# Substitutions in a two-helix minibinder against a diguanylate cyclase

The target was diguanylate cyclase from a Chloroflexota bacterium.

Target sequence: MREGRLTRNTLRVLVVEDNPGDVGLVRAALEDSTISFEIDNVTSPKSCRHALESERYDIILLDYSLPGENGLDFLRSISGKKHVPPIIMLTGQGDELIAKDAIRAGASDYCAKGRINSTTLTRAILEALEKARLEAEEERQREEADRRAVTDPLTGLYNRTYLADALEKECRRAKRYGSPLSCLMLDLDDLQDINDKRGHLEGDSVLRQVAIAIGNSVREIDIAARYGGDEFCVLAPETGLEGAMQLAERLRFAVAAMEVRAGSRSARITVSIGVFSPATMNQLRPTTLLDHAETALRKAKLTGKNQVCNYTVPSIGVA

Starting minibinder sequence: GGGDDDEAQRRENLRRYRRRLHFLQLLIEIYLRAIARGDDPDAEEEMRLVIRDFINRARELFAQ

Structure prediction before any mutation:
Amino acid sequence: MREGRLTRNTLRVLVVEDNPGDVGLVRAALEDSTISFEIDNVTSPKSCRHALESERYDIILLDYSLPGENGLDFLRSISGKKHVPPIIMLTGQGDELIAKDAIRAGASDYCAKGRINSTTLTRAILEALEKARLEAEEERQREEADRRAVTDPLTGLYNRTYLADALEKECRRAKRYGSPLSCLMLDLDDLQDINDKRGHLEGDSVLRQVAIAIGNSVREIDIAARYGGDEFCVLAPETGLEGAMQLAERLRFAVAAMEVRAGSRSARITVSIGVFSPATMNQLRPTTLLDHAETALRKAKLTGKNQVCNYTVPSIGVA
Amino acid sequence: GGGDDDEAQRRENLRRYRRRLHFLQLLIEIYLRAIARGDDPDAEEEMRLVIRDFINRARELFAQ
């Protein structure tokens, strides 16, 4: 029974080593440490893969010389995978070429078996863990900064930068799989009138409330973004013209039915929507989607507002 | 009157142009990164096409 497994500072070590003498060397060094270690041993790459599927370890000590599969090849096969802890390679005496190869293959460090003692092995483990912790913190901070870089601060919808990336990716995906894709451009009708009569803070409140209505009307896979001051864009994957027109009408109705709170008063606002659903692979380009949806939007604005228009190819005189 | 309407339309066209220019810049950055990585053989041609689309659209916006 592992009486010490519940201590706060116990580190779990997986030793991948088939030589019982070398396992003994590692155990003795770790048992002499001021740090508490819980040590499991497996003798092959196959057993190591199995252990990693069943258990979580803080560190792996991996022998270079394993039967059947060389430790370097095994390292390459598991390095960087999810839930794989830092790896320290154990090597025979004086093999600096193996050390360089191990680092290039993804090991955190290497340790010569002839130099293993409590001090050197504990230090190597703690340094590998600290390096991994710092790298994880840097990645977390990058991901948080990326998230803040992709949303519009007023509305919480995606911003134009994210929309550009999403359009390129979804166009490429639609070309690859032959799936439908639709683009909707929305523009609030007469928001300038609200700003002129009630001030820009009330216009901002209208924008936030409209953005909530948009977010509630789209699927998780849809991309809703603020494109401009009073313009929004919805990118709808797996959606052809009929589905896109239905979505657009839901959005139009949802906005028109809102009683928008602007300070102590309420207001009504409508939205005009332009829809473009590519019919051919040549039309699956970010600029084409935006341009054609915007053209349809201009038609909706010019023919009465508060309506949905789809893009149609201009007629040619075939008389 | 009529001069105010023309000026309002010019200002709106300029705002649309600036948004499109910014969007083109974003797409170019995406394609340049793909070219540098070498993981999208179509990236260079797609970049040329989106630039051409921008130029054509800009001409439409400013054609009186």
């Amino acid at each position: 029974m592992r009486e010490g497994r519940l201590t706060r500072n116990t580190l779990r070590v997986l030793v991948v080593e088939d030589n019982p003498g070398d396992v003994g060397l590692v155990r003795a060094a770790l048992e002499d440490s001021t740090i508490s270690f819980e040590i499991d041993n497996v003798t092959s790459p196959k057993s190591c893969r199995h252990a990693l599927e069943s258990e979580r370890y803080d560190i792996i000590l991996l022998d270079y010389s394993l039967p059947g599969e060389n430790g370097l090849d095994f390292l390459r096969s598991i390095s960087g995978k999810k839930h794989v802890p830092p790896i320290i390679m154990l090597t025979g005496q004086g093999d600096e070429l193996i050390a360089k190869d191990a680092i290039r293959a993804g090991a955190s460090d290497y340790c010569a078996k002839g130099r293993i003692n409590s001090t050197t092995l504990t230090r190597a483990i703690l340094e590998a863990l600290e390096k991994a912790r710092l790298e994880a913190e840097e990645e977390r901070q990058r991901e948080e900064a990326d998230r803040r870089a992709v949303t519009d601060p007023l509305t919480g919808l995606y911003n134009r930068t994210y929309l550009a990336d999403a359009l390129e990716k979804e166009c490429r995906r639609a070309k690859r799989y032959g799936s439908p894709l639709s683009c909707l451009m929305l523009d609030l009708d007469d928001l300038q009138d609200i700003n002129d009569k009630r001030g820009h803070l009330e216009g901002d409140s209208v924008l936030r409330q409209v953005a909530i209505a948009i977010g509630n009307s789209v699927r998780e896979i849809d991309i809703a973004a603020r494109y401009g001051g009073d313009e929004f864009c919805v990118l709808a994957p797996e959606t052809g013209l009929e589905g896109a027109m239905q979505l657009a009408e839901r959005l139009r109705f949802a906005v028109a039915a809102m009683e928008v709170r602007a300070g102590s008063r309420s207001a009504r606002i409508t939205v005009s929507i332009g829809v473009f659903s590519p019919a051919t692979m040549n039309q699956l380009r970010p600029t084409t989607l935006l341009d054609h949806a915007e053209t349809a939007l201009r038609k909706a604005k010019l023919t009465g507002k508060n309506q949905v228009c789809n893009y149609t190819v201009p007629s040619i005189g075939v008389a | 009157g009529g001069g105010d309407d023309d000026e309002a339309q010019r200002r709106e066209n300029l705002r649309r142009y600036r948004r499109r220019l910014h969007f083109l810049q974003l797409l170019i950055e995406i394609y340049l990164r793909a070219i540098a990585r070498g993981d999208d053989p179509d990236a260079e041609e797609e970049m040329r096409l989106v630039i051409r689309d921008f130029i054509n659209r800009a001409r439409e916006l400013f054609a009186q």

The structures and binding effects described here are plausible, but all of them were computed and none was measured.

## The polar rim and the helix 1 core

The first mutant combined R20N in helix 1 with D53Q in helix 2 of the binder. Arg20 had formed salt bridges with target Asp291 and Glu294. Asp53 had paired with target Arg285 and both hydrogen-bonded to and packed against Thr287. Benchmarked against the starting design, the R20N/D53Q mutant was predicted to bind less well, so the starting design was kept. Its modelled pose was too uncertain for new contacts to be read. Both substitutions replaced a charged group with a neutral amide, which probably cost salt bridges, though the two effects cannot be separated.

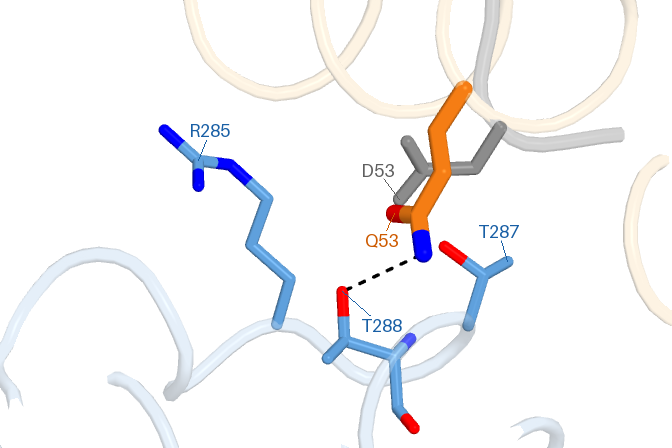
Close-up of D53Q beside target Arg285, Thr287 and Thr288, with the old side chain in gray, the new one in orange and the target's residues in blue. Throughout, dashed lines are the polar contacts of just the one model drawn; only those that persist from model to model count as bonds in the text.

The next mutant carried H22M, F23Y and L26N in helix 1 and D53R in helix 2. His22 had hydrogen-bonded to target Arg160, and Phe23 had covered a largely greasy patch of Arg160, Leu163, Ala164, Leu167, Tyr227 and Leu290. Leu26 had packed against Arg160, Thr161 and Ala164, while Asp53 had paired with Arg285. The predicted status of this mutant was strongly diminished affinity, and it was dropped. No reliable contacts emerged. Polar groups in the core and a positive charge facing Arg285 are both plausible causes, but the set does not isolate either.

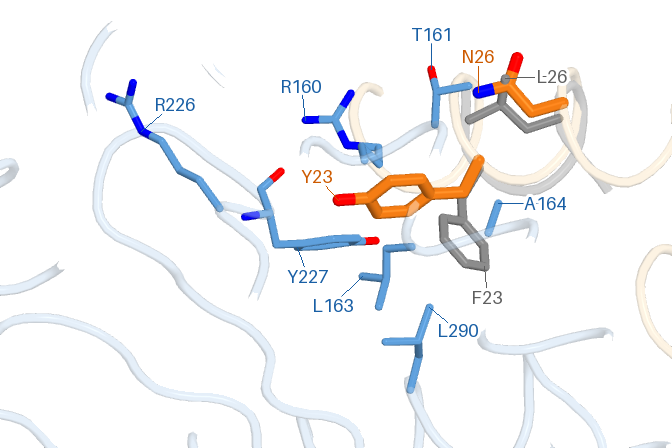
Close-up of F23Y and L26N, laid onto the earlier design's pose, near target Arg160, Thr161, Leu163, Ala164, Arg226, Tyr227 and Leu290.

F23M was then tested alone, at the same helix 1 position where Phe23 covered the greasy patch. Predicted binding after F23M was better than that of the starting design, and the substitution was carried forward. Met23 still packed against target Arg160, Ala164, Tyr227 and Leu290, but no longer against Leu163 or Leu167. The gain therefore did not come from more contacts. A slimmer, more flexible nonpolar side chain may simply have suited this surface better than a rigid ring.

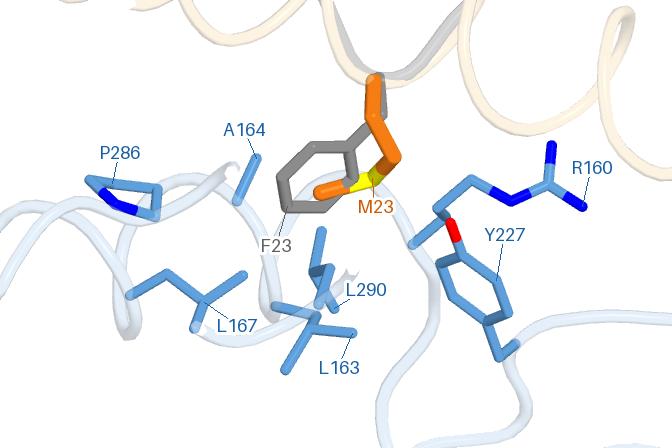
Close-up of F23M with target Arg160, Leu163, Ala164, Leu167, Tyr227, Pro286 and Leu290.

Y31F removed only a hydroxyl group from helix 1, at a position where Tyr31 lay against target Glu168. For binding to the target, Y31F was predicted to be detrimental, and Tyr31 was retained. Phe31 still packed against Glu168, so the listed contacts do not explain the loss. Having a purely nonpolar ring beside an acidic residue may have been less favorable.

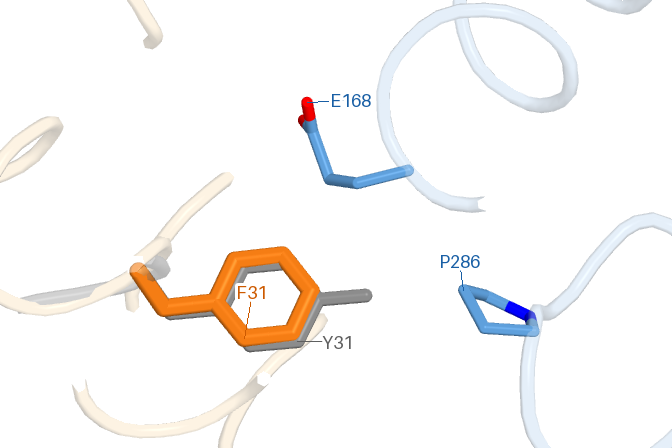
Close-up of Y31F with target Glu168 and Pro286.

## Helix 2 and the charged flanks

Four substitutions in helix 2 came next: E46I, R52N, D53R and R57K. Glu46 had paired with target Lys175, and Asp53 with Arg285. Arg52 had sat near Arg285, a like charge. Arg57 had packed against Asp291 and hydrogen-bonded to Thr295, with Arg298 close by. The combination was predicted to be highly unfavorable for binding, and the best design so far, carrying Met23, stood. The new contacts could not be modelled with confidence. Losing two acids that faced basic target residues probably hurt, although the share of each substitution is unknown.

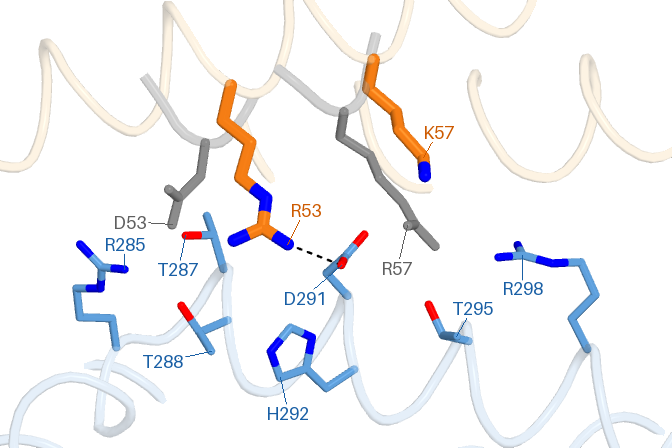
Close-up of D53R and R57K with target Arg285, Thr287, Thr288, Asp291, His292, Thr295 and Arg298.

The following mutant joined R19Y and L26W in helix 1 to V50A and R57W in helix 2. Arg19 had packed against target Tyr227 and paired with Glu231. Leu26 had covered Arg160, Thr161 and Ala164, Val50 had covered Arg285 and Thr287, and Arg57 had met Asp291 and Thr295. Introducing the four together was predicted to lower binding severely, and none was kept. Tyr19 packed against Arg160, Tyr227 and Gly228 and hydrogen-bonded to the backbone of Gly229. Trp26 kept Thr161 and Ala164, but Ala50 and Trp57 made only marginal contact. The shortened Val50 side chain and the bulky Trp26 are both possible causes.

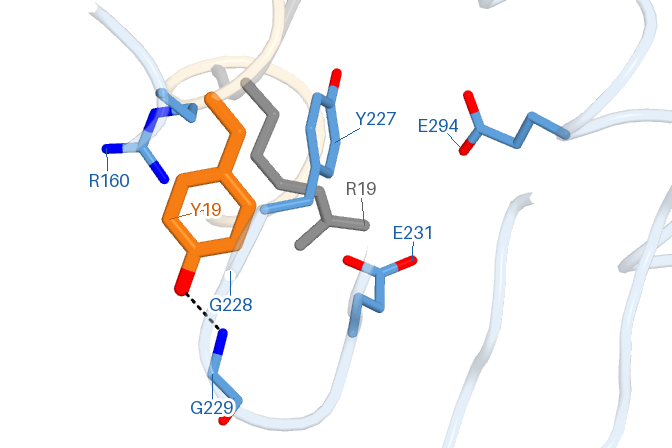
Close-up of R19Y with target Arg160, Tyr227, Gly228, Gly229, Glu231 and Glu294.

R16K, R20K and L26K in helix 1 were combined with D40S in the loop. Arg16 had paired with target Glu294, and Arg20 with Asp291 and Glu294. Leu26 had packed on Arg160, Thr161 and Ala164, while Asp40 had paired with Arg172 despite lying near Glu168. Benchmarked against the best design so far, this mutant was predicted to bind far less well and was set aside. Its interface could not be placed reliably. L26K put a positive charge where a nonpolar side chain had lain beside Arg160, a likely but unisolated problem.

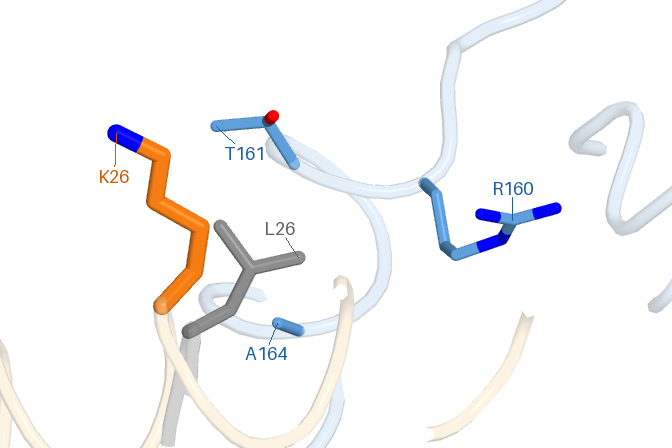
Close-up of L26K, laid onto the earlier design's pose, with target Arg160, Thr161 and Ala164.

R19E, H22R and M23L in helix 1 were then joined by R57K in helix 2. Arg19 had paired with target Glu231, His22 had hydrogen-bonded to Arg160, Met23 had packed across the greasy patch, and Arg57 had touched Asp291 and Thr295. The predicted status of the mutant was greatly diminished affinity, so the best design so far was unchanged. The new arrangement was not resolved with confidence. R19E placed an acid opposite Glu231 and H22R a base opposite Arg160, so repulsion is a reasonable inference for the set.

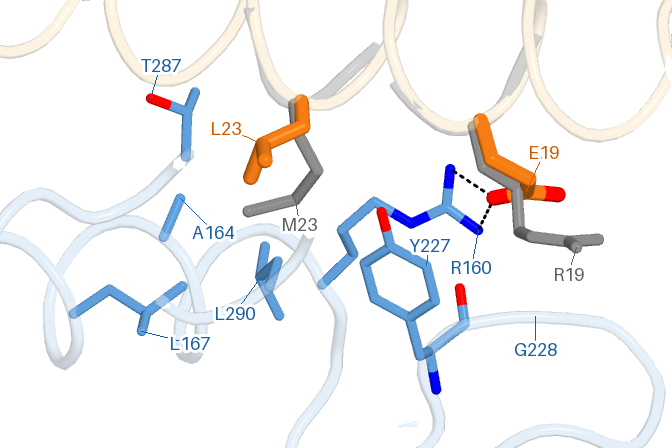
Close-up of M23L and R19E with target Arg160, Ala164, Leu167, Tyr227, Gly228, Thr287 and Leu290.

## The far end of helix 1 and its core

A34K, near the end of helix 1, was paired with R57H in helix 2. Ala34 had made no steady contact with the target. Arg57 had packed against target Asp291 and hydrogen-bonded to Thr295, close to the like charge of Arg298. Predicted binding of the A34K/R57H mutant was better than that of the best design so far, and both substitutions were carried forward. Lys34 formed a salt bridge with Glu168, though near Arg172, and His57 hydrogen-bonded to Asp291. The new salt bridge is a plausible contributor, but the pair was not separated.

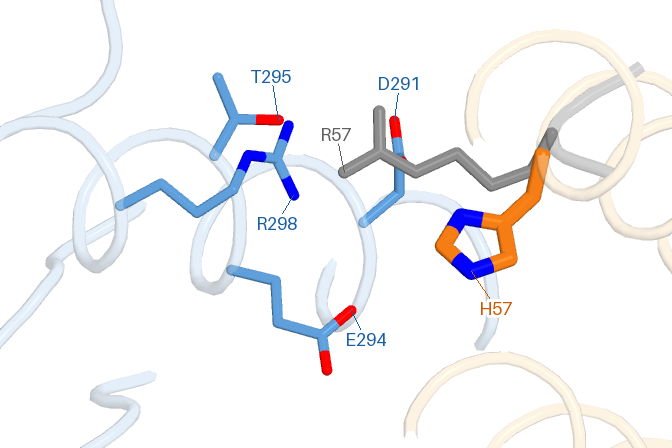
Close-up of R57H with target Asp291, Glu294, Thr295 and Arg298.

D53E, tested alone, lengthened an acidic side chain in helix 2. Asp53 had paired with target Arg285 and hydrogen-bonded to Thr287 and Thr288. For binding to the target, D53E was predicted to be detrimental, and Asp53 stayed. Glu53 kept Thr287 but lost the Arg285 salt bridge, which binder Glu46 took up instead, while Val50 lost its packing on Arg285 and Thr287. The charge was unchanged, so the extra length was probably what fitted poorly.

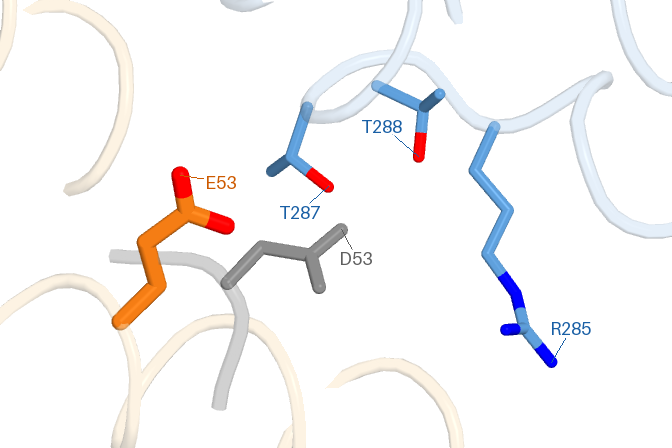
Close-up of D53E with target Arg285, Thr287 and Thr288.

R19Y returned in helix 1, this time with K34R. Arg19 had packed on target Tyr227 and paired with Glu231 while lying near Arg160. Lys34 had paired with Glu168 near Arg172. The double mutant was predicted to be roughly neutral for binding, so it was not carried forward. Tyr19 packed against Arg160, Tyr227 and Gly228 and hydrogen-bonded to the backbone of Gly229. Arg34 kept the Glu168 salt bridge. Aromatic packing may have offset the lost charge pairing at position 19.

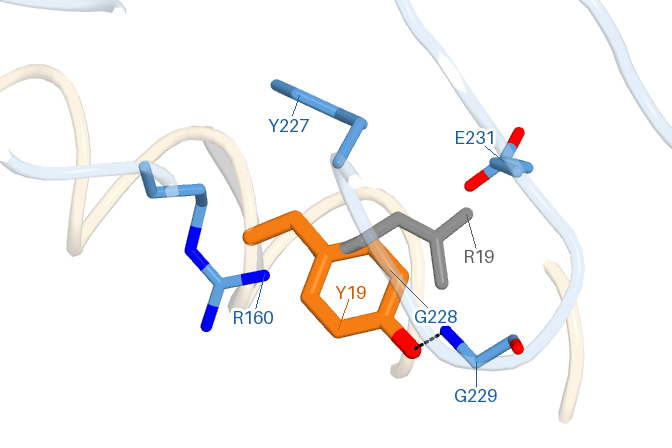
Close-up of R19Y with target Arg160, Tyr227, Gly228, Gly229 and Glu231.

R20K was combined with I30E, both in helix 1. Arg20 had packed against target Leu290 and Asp291 and paired with Glu294. Ile30 had packed against Ala164, Asp165 and Glu168. Introducing R20K/I30E was predicted to lower binding greatly, and the pair was rejected. Lys20 still bridged to Asp291 and Glu294, but Glu30 now sat close to the like charges of Asp165 and Glu168. Repulsion there is the likelier reason, though R20K was not tested alone.

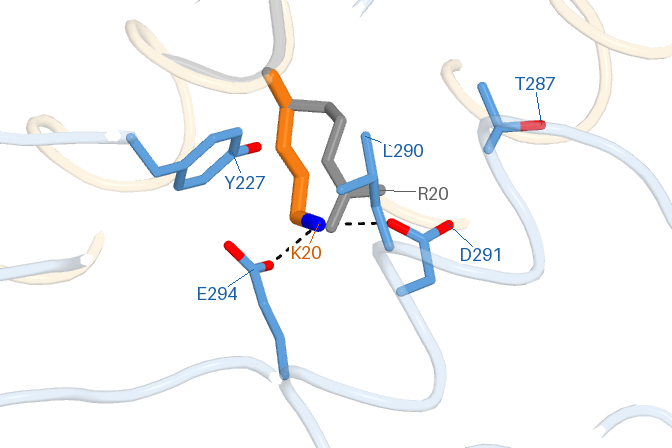
Close-up of R20K with target Tyr227, Thr287, Leu290, Asp291 and Glu294.

L26D in helix 1 was joined by A43D in helix 2. Leu26 had packed against target Arg160, Thr161 and Ala164, whereas Ala43 had made no steady contact. Benchmarked against the best design so far, L26D/A43D was predicted to bind far less well, and neither was kept. Asp26 formed a salt bridge with Arg160 and hydrogen-bonded to Thr161, but lost Ala164. Asp43 came near Glu168, a like charge. The new polar contacts evidently did not compensate, perhaps because nonpolar packing was lost.

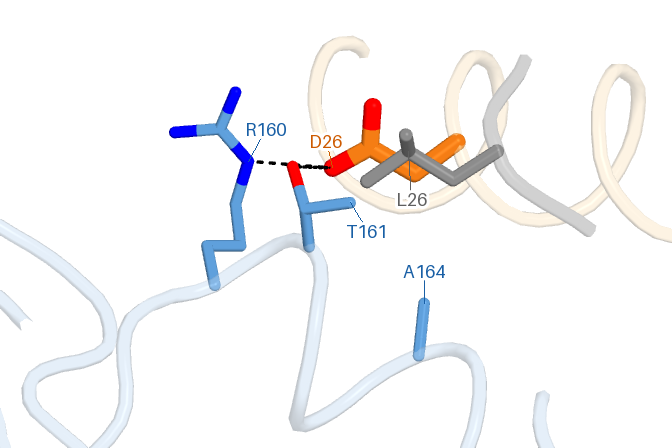
Close-up of L26D with target Arg160, Thr161 and Ala164.

## The Tyr227 end and the neighboring contacts

The next mutant brought together R19V, H22E and Q25R in helix 1 and H57W in helix 2. Arg19 had packed on target Tyr227 and paired with Glu231, His22 had hydrogen-bonded to Arg160, and His57 to Asp291. Gln25 had made no steady contact. The predicted status of the mutant was improved affinity, and all four substitutions were carried forward. Val19 kept Tyr227, while binder Arg15 took over the salt bridge with Glu231. Glu22 and Trp57 touched the target only lightly, and Arg25 not steadily at all. Relief of the like charge between Arg19 and Arg160 may have helped, but the credit cannot be divided.

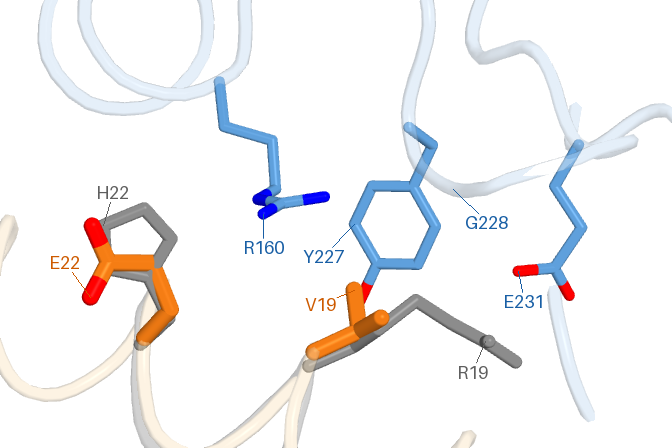
Close-up of R19V and H22E with target Arg160, Tyr227, Gly228 and Glu231.

M23I in helix 1 was tested with V50Q in helix 2. Met23 had packed against target Arg160, Leu163, Ala164, Tyr227 and Leu290, and Val50 against Arg285 and Thr287. Predicted binding of M23I/V50Q was worse than that of the best design so far, which remained in place. Ile23 kept only Arg160 and Leu290. Gln50 packed on Pro286 and Thr287 and hydrogen-bonded to Thr287. The shorter, branched Ile23 probably covered the patch less well, although V50Q may also have contributed.

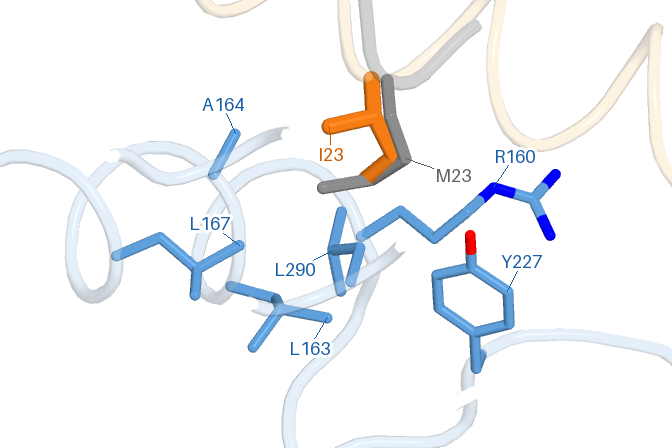
Close-up of M23I with target Arg160, Leu163, Ala164, Leu167, Tyr227 and Leu290.

R20T in helix 1 was combined with V50E in helix 2. Arg20 had hydrogen-bonded to target Tyr227, packed on Leu290 and paired with Glu294. Val50 had packed on Arg285 and Thr287. The pair was predicted to be highly unfavorable for binding, and the best design so far was retained. No dependable new contacts could be assigned. Thr20 was short and uncharged, so loss of the Glu294 salt bridge is a plausible part of the cause.

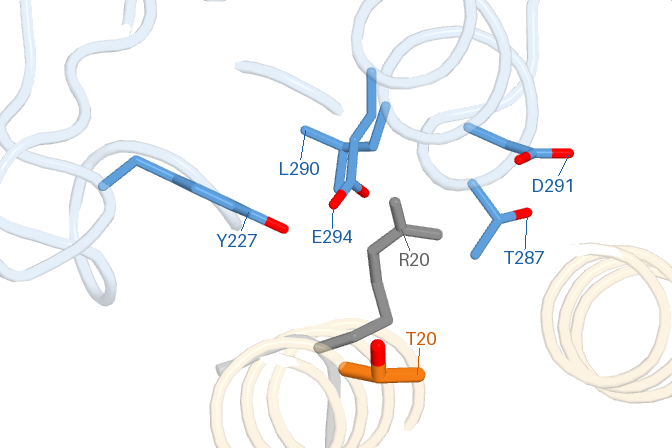
Close-up of R20T, laid onto the earlier design's pose, with target Tyr227, Thr287, Leu290, Asp291 and Glu294.

## The final design

The overall best was the design carrying R19V, H22E, F23M, Q25R, A34K and R57W. It was predicted to bind far better than the starting design.

Final minibinder sequence: GGGDDDEAQRRENLRRYRVRLEMLRLLIEIYLRKIARGDDPDAEEEMRLVIRDFINWARELFAQ

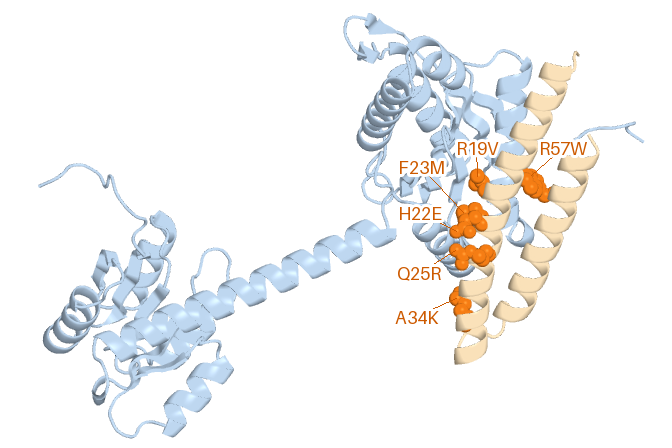
The whole final complex, with the target in pale blue, the binder in pale orange and the side chains that differ from the start as orange spheres.

## What this target wants from a binder

The predictions favor a nonpolar stripe along helix 1, set against target Arg160, Ala164, Tyr227 and Leu290. Position 23 favored Met over Phe in a direct test; Tyr, Leu and Ile appeared only in losing combinations. Position 26 seems to need Leu, since Asn, Trp, Lys and Asp all accompanied large losses. Position 30 appears to call for a nonpolar residue, with an acid best avoided near Asp165 and Glu168. Tyr31 was favored over Phe.

Around that stripe, charges should oppose those of the target. Arg at position 20 suits Asp291 and Glu294; Asn, Lys and Thr there all came with losses, never in isolation. A basic residue at position 34 can pair with Glu168, and Lys and Arg looked similar. In helix 2, Asp53 suits Arg285 and Thr287. Even Glu was predicted to be worse, while Gln and Arg occurred only in losing sets. Val50 also looks worth keeping, as Ala, Gln and Glu each accompanied a loss.

Other positions were more tolerant or remain unclear. Position 19 accepted Val in an improved mutant and Tyr in a roughly neutral one, but Glu, which would face Glu231, appeared in a poor one. At position 57, His and Trp each joined an improved set, yet Trp also joined a poor one, so its own effect is unresolved. Above all, the predictions advise against polar groups in the helix 1 core and like charges facing the target's charged rim.